Q: The site on this bacterial DUF4258 domain-containing protein mixes hydrophobic and aromatic strand residues with charged loops. How can a nanobody cover the greasy parts while satisfying the polar groups around them? Here are the sequences.

Target: MFRRGITQADVLHVLATGKTIENYPADQPYPSRLVLGWRGVRPIHVVFADNEAERETIIITVYEPDPDRWEPGFETRRKS

Starting nanobody: QVQLVESGGSLVQPGGSLRLSCAASGRTSRIFNVGWFRQAPGKEREFVAAISLSGGYTNYADSAKGRFTLSRDNTKNTVYLQMNSLKPDDTAVYYCAAKDSPGFGVNPDEFDYWGQGTQVTVSS

Here is the predicted structure of the unmutated complex.
Amino acid sequence: MFRRGITQADVLHVLATGKTIENYPADQPYPSRLVLGWRGVRPIHVVFADNEAERETIIITVYEPDPDRWEPGFETRRKS
Amino acid sequence: QVQLVESGGSLVQPGGSLRLSCAASGRTSRIFNVGWFRQAPGKEREFVAAISLSGGYTNYADSAKGRFTLSRDNTKNTVYLQMNSLKPDDTAVYYCAAKDSPGFGVNPDEFDYWGQGTQVTVSS
Repeated sequence: MFRRGITQADVLHVLATGKTIENYPADQPYPSRLVLGWRGVRPIHVVFADNEAERETIIITVYEPDPDRWEPGFETRRKS
Repeated sequence: QVQLVESGGSLVQPGGSLRLSCAASGRTSRIFNVGWFRQAPGKEREFVAAISLSGGYTNYADSAKGRFTLSRDNTKNTVYLQMNSLKPDDTAVYYCAAKDSPGFGVNPDEFDYWGQGTQVTVSS
């Protein structure tokens, strides 16, 4: 179970209102980016790509960031 | 903290099929993506296919498109590579790899955990 309690509506909300916190320009087949958004106090990370030629948004990964891997605010990876 | 074990490599005739498995153990909740790579003698390790575990999004190298299919089994922490219409050029050691970061790159250097490999030989 890799996606827990995160709905399609949550994902759409993150894509519409979230903050891009990392870019992956070398990702294949399309460049992608990591966006941070929230459901209440619950942080949500979404990796997605845009296929501009086909006007398509591709959802690659959806997850709740682990506070052991991310600094408070969930925008910056912990160094250690 | 994550171990990957490949299985399913074998000797097959051209046109045959194999299913490779990549079983993950340890802190598997850290894994975002699983990829398959292969390396033939005298060649660099090359990307074959990858799947995002949460979204099920797949990417296939041109050499694999139409012949190979990735799938996952959430209850077994296992990713499968179904290989059909095998050709002698598919002969290689196949490696499973996993990323513990969210990007979906295909460069071997981006993958944090690697299996030991399983040999696939397609006889001439």

A: We can follow that through mutations in the nanobody, numbering each chain sequentially rather than by an antibody scheme. None of these binders has been made or assayed; structures and outcomes alike are computed.

Q: The first step is G55T in CDR2, where glycine only grazes target I60. Which way does affinity shift?

A: Upward; predicted affinity rises sharply, and T55 enters the running best. It rests against target F2, I59 and I60 and hydrogen-bonds to the I60 backbone. Threonine's methyl and hydroxyl probably suit a strand offering both hydrophobic side chains and backbone partners.

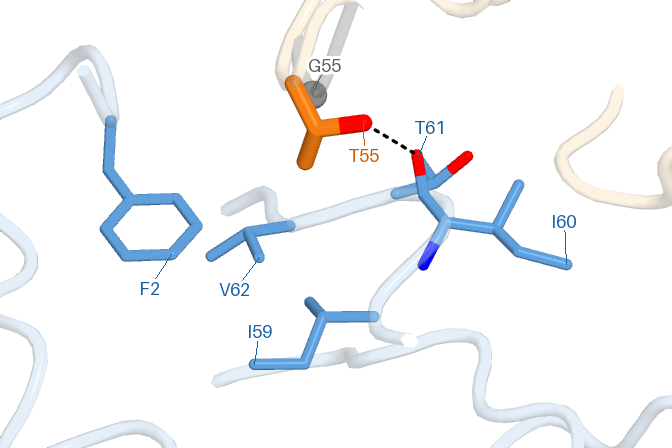
G55T beside target F2, I59 and I60, with the old side chain gray, the new one orange and target residues blue. Only one of the repeated predictions is pictured each time, with dashes for its possible hydrogen bonds; some don't hold up in repeat predictions, and the text doesn't count them.

Q: N59 in CDR2 lies against target Q28 and P29. Would N59I improve the binder?

A: Probably not; it looks worse, so N59 stays. Isoleucine keeps only Q28, and binder Y57 also loses P29. Uncovering that proline may outweigh a new contact between binder P102 and target V47.

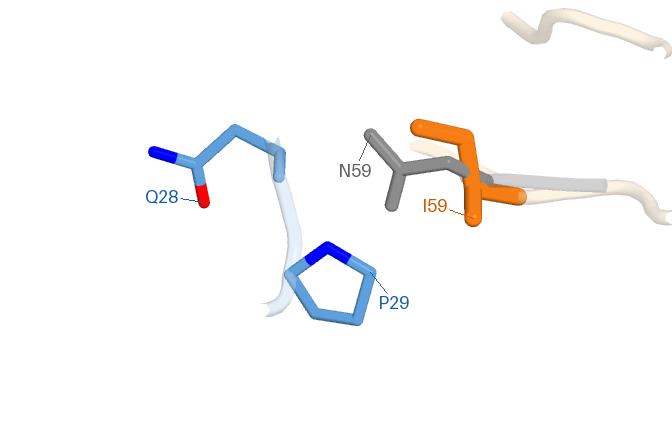
N59I with target Q28 and P29.

Q: S54 in CDR2 hydrogen-bonds to the backbone of target V62. Is S54T harmful or helpful?

A: Harmful, by prediction, so serine stays. Threonine keeps the bond and adds target R3 and T61, while binder P102 also gains contacts. These gains don't explain the decline.

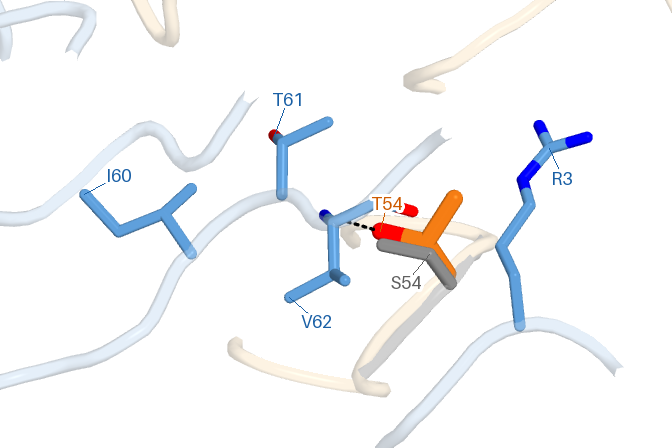
S54T with target R3, T61 and V62.

Q: R30 in CDR1 sits near target R69, a like charge. Where does R30Y send affinity?

A: Downward; predicted affinity falls steeply, and R30 stays. The variant has no reliable docked arrangement. Arginine's charge may suit the acidic residues near target R69, despite the local repulsion.

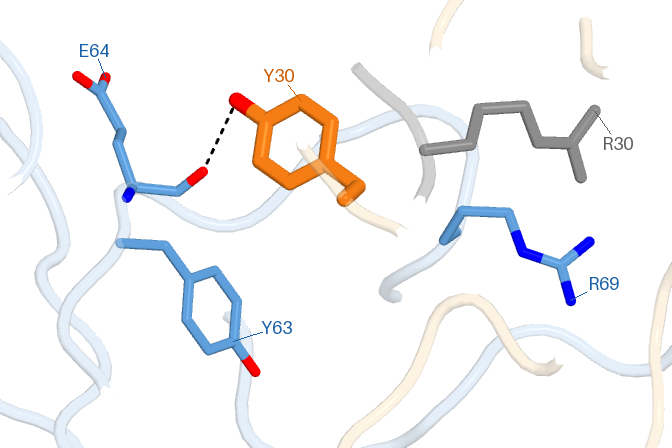
R30Y with target Y63, E64 and R69.

Q: F104 in CDR3 covers target I60 and hydrogen-bonds through its backbone to target D27. Would F104R be better?

A: Probably not; it looks far worse and is dropped. The bond survives, but the I60 contact goes, as does binder Y57's contact with target P29. A charged side chain is likely a poor cover for isoleucine.

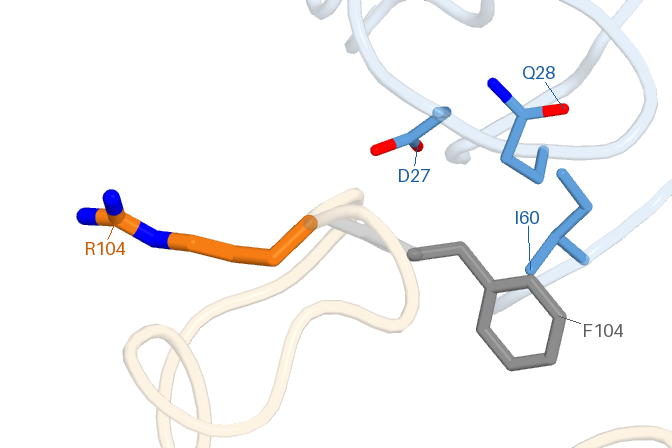
F104R with target D27, Q28 and I60.

Q: D100 in CDR3 makes a salt bridge and a backbone hydrogen bond with target R69. Does D100F harm or help?

A: Neither; it is predicted to be roughly neutral, and D100 stays. Phenylalanine finds no lasting partner, while binder S54 gains target T61. The bridge may be worth little, as is common where water competes for charges.

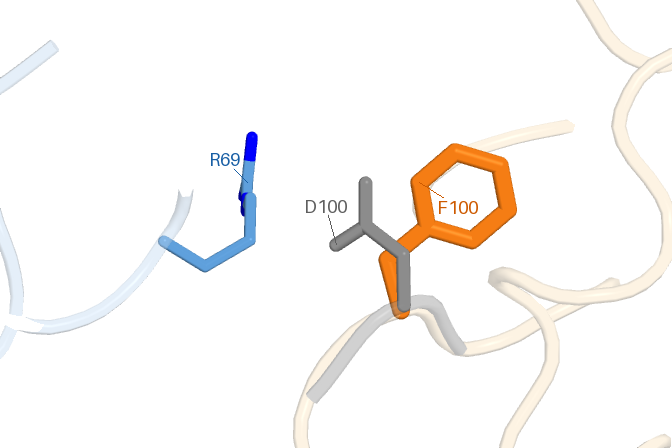
D100F with target R69.

Q: Next come S52L and Y57V in CDR2. S52 touches target I60 and bonds to its backbone; Y57 lies over target P29, I58 and I60. Which way does affinity move?

A: Downward; a large drop is predicted, and neither is kept. No dependable complex emerges. Losing the aromatic ring, crowding position 52, or both could be responsible.

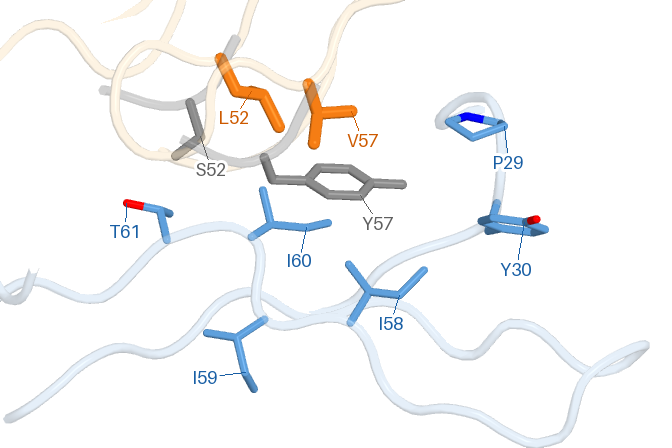
S52L and Y57V with target P29, I58, I60 and T61.

Q: Would S54Y with N59Q improve things? The old residues bond to target V62 and touch target Q28 and P29, respectively.

A: Probably not; the pair looks far worse and is discarded. Its placement on the target is uncertain. Tyrosine may be too bulky beside the strand, but its effect can't be separated from glutamine's.

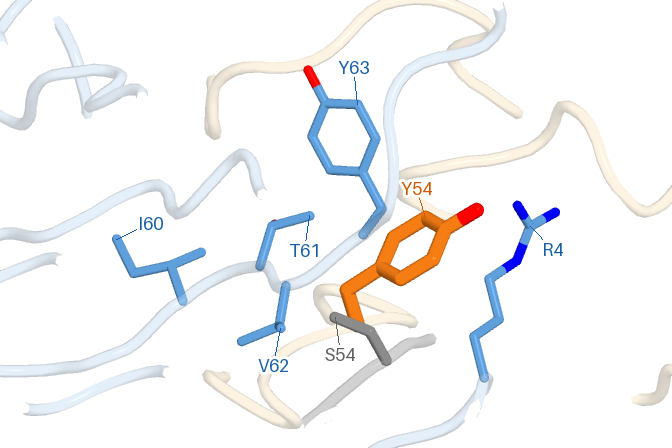
S54Y, laid onto the earlier design's pose, with target T61, V62 and Y63.

Q: F32 in CDR1 rests on target T61 and Y63, and Y57 on target P29, I58 and I60. Is F32I with Y57F harmful or helpful?

A: Neither; the prediction is about level, so the running best stands. Both positions keep their partners. Binder R30 gains a salt bridge to target D66 and binder P102 reaches target Y24 and W70, but binder S52 stops packing against target I60. Gains and losses may cancel.

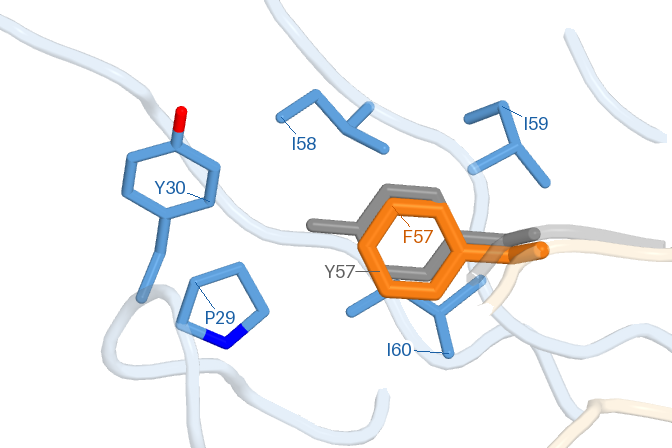
Y57F with target P29, I58 and I60.

Q: S52 bonds to and touches target I60, and P102 in CDR3 leans on target Y63. How do S52T and P102T shift affinity?

A: Downward; predicted affinity drops heavily, so both are left behind. T52 keeps serine's contacts, and T102 adds hydrogen bonds to target Y24 and R77, but binder D100 loses its backbone bond to target R69. Proline's rigidity may matter to CDR3, though neither mutation is isolated.

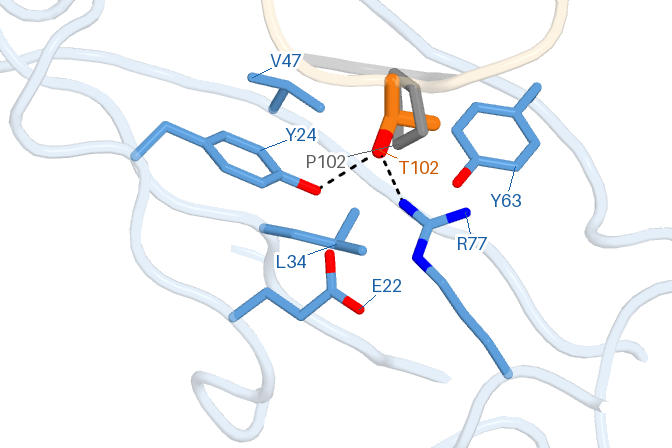
P102T with target Y24, Y63 and R77.

Q: Would S52G with T55L be better? Both old residues bond to target I60's backbone, and T55 also touches target F2, I59 and I60.

A: Probably not; it looks worse, and neither is kept. Glycine makes no stable contact, and leucine lies on target I59 and T61. Removing both hydroxyls, and their backbone bonds, is a plausible cost.

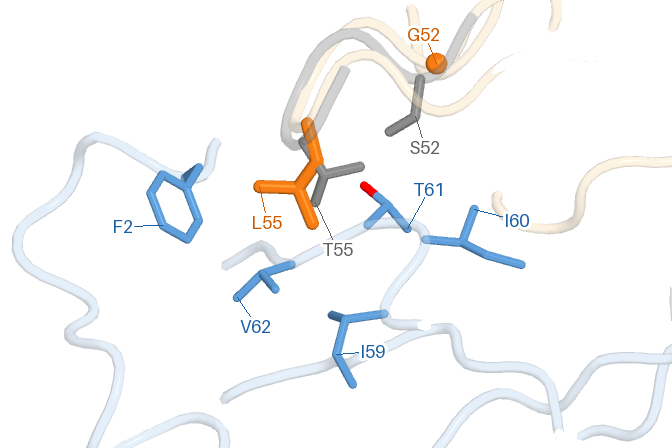
S52G and T55L with target I59, I60 and T61.

Q: Is S54G with D100E harmful or helpful? S54 bonds to target V62, and D100 pairs with target R69.

A: Harmful, and strongly so in the prediction; both are dropped. Glycine merely brushes target T61, and glutamate keeps the salt bridge without the backbone bond. Since position 100 tolerates phenylalanine, the lost V62 bond is the likelier cause, though unproven.

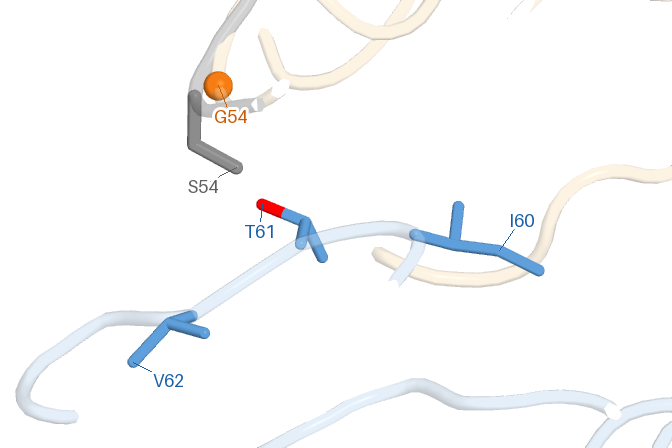
S54G with target I60, T61 and V62.

Q: What does S52E do to affinity, given serine's bond to target I60's backbone?

A: It likely moves in neither direction, and S52 stays. Glutamate touches target I60 and T61 and hydrogen-bonds to T61, perhaps replacing one polar link with another.

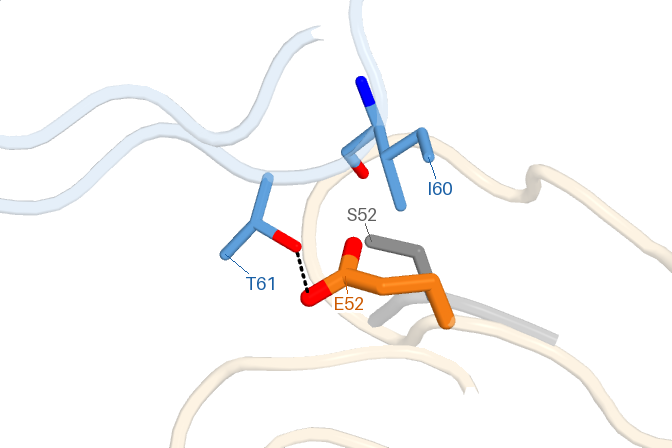
S52E with target I60 and T61.

Q: F32 rests on target T61 and Y63, while S101 in CDR3 scarcely reaches target R77. Would F32V with S101F be better?

A: Probably not; it looks far worse and is set aside. Valine keeps both partners, F101 meets target R69, W70 and R77, and binder R30 bridges to target D66 and D68. Binder D100 loses its backbone bond, but the contacts don't explain so large a fall.

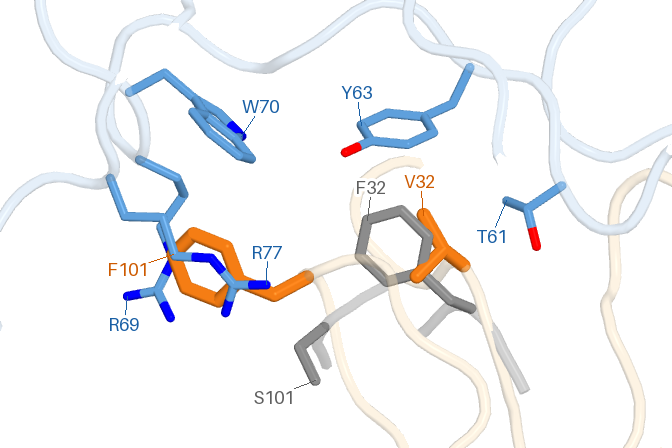
F32V and S101F with target T61, Y63, R69, W70 and R77.

Q: Is Y57F alone harmful or helpful? Tyrosine covers target P29, I58 and I60.

A: Helpful, by prediction, and F57 joins T55 in the running best. The contacts are unchanged, so this hydrophobic patch probably favors a ring without a hydroxyl to desolvate. That suggests F32I offset the benefit earlier.

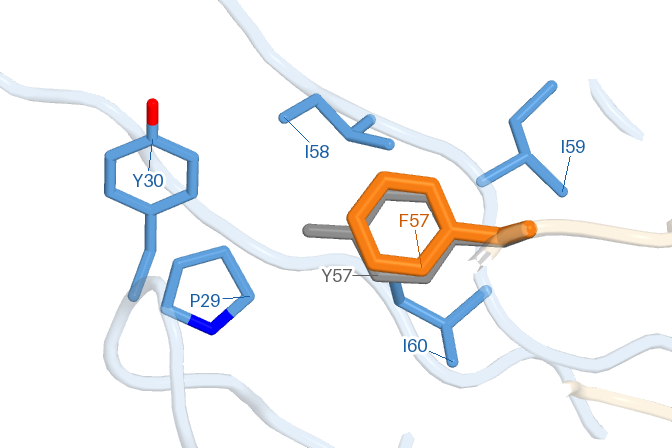
Y57F with target P29, I58 and I60.

Q: In CDR1, F32 lies on target T61 and Y63, and N33 hardly touches T61. Which way do F32L and N33H take affinity?

A: Upward; affinity likely rises, and both are carried forward. Leucine keeps both partners, histidine and binder S52 hydrogen-bond to target T61, and binder R30 bridges to target D66 and D68. CDR1 may sit more snugly, but the credit belongs to the pair.

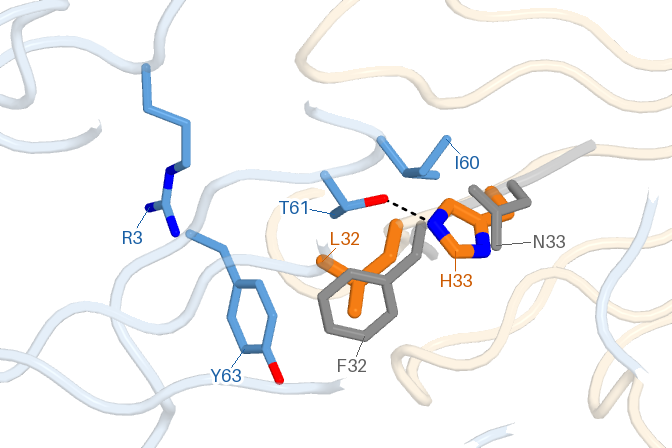
F32L and N33H with target T61 and Y63.

Q: V106 in CDR3 touches target Q28. Would V106T be better?

A: Probably not; it looks unchanged, and V106 stays. Threonine keeps the contact, so shape may matter more than polarity here.

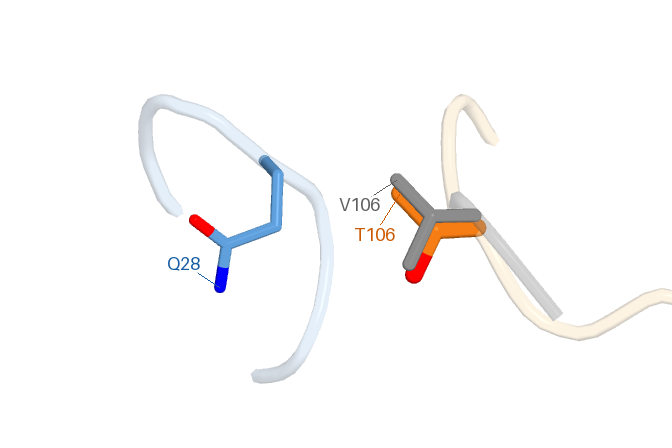
V106T with target Q28.

Q: L32 rests on target T61 and Y63, and N59 on target Q28 and P29. Is L32I with N59I harmful or helpful?

A: Harmful, by a wide predicted margin, so neither is kept. I32 retains its partners, but I59 again loses P29, and binder F104 loses a backbone bond to target Q28. N59I is unfavorable alone, and isoleucine's branching near the backbone at position 32 may add to the cost.

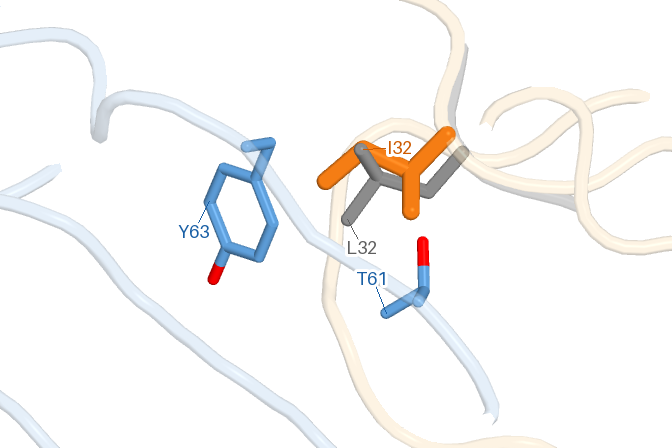
L32I with target T61 and Y63.

Q: Which design is best overall?

A: The one carrying F32L, N33H, G55T and Y57F, which is predicted to bind far better than the start, with a confidently modelled interface.

Final nanobody: QVQLVESGGSLVQPGGSLRLSCAASGRTSRILHVGWFRQAPGKEREFVAAISLSTGFTNYADSAKGRFTLSRDNTKNTVYLQMNSLKPDDTAVYYCAAKDSPGFGVNPDEFDYWGQGTQVTVSS

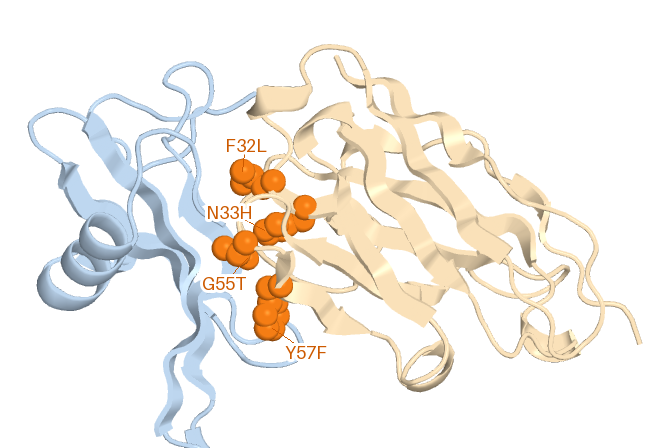
The final complex, with the target pale blue, the binder pale orange and side chains that differ from the start as orange spheres.

Q: What does this target want from a binder?

A: The predictions favor hydrogen bonds along the target's I60 to V62 strand, with hydrophobic cover alongside. In the binder, that means threonine at 55, serine at 54, and serine or glutamate at 52. Phenylalanines at 57 and 104 cover target I60, and N59 touches target P29. L32 with H33 suits target T61 and Y63, R30 faces the acidic D66 and D68, and P102 sits against the target's tyrosines. Positions 100 and 106 show some tolerance.

The predictions disfavor arginine at 104, tyrosine at 30, isoleucine at 59, and even threonine in place of S54. Combinations that remove the CDR2 hydroxyls at 52, 54 or 55, replace P102 or put a ring at 101 also fare poorly, sometimes despite added contacts.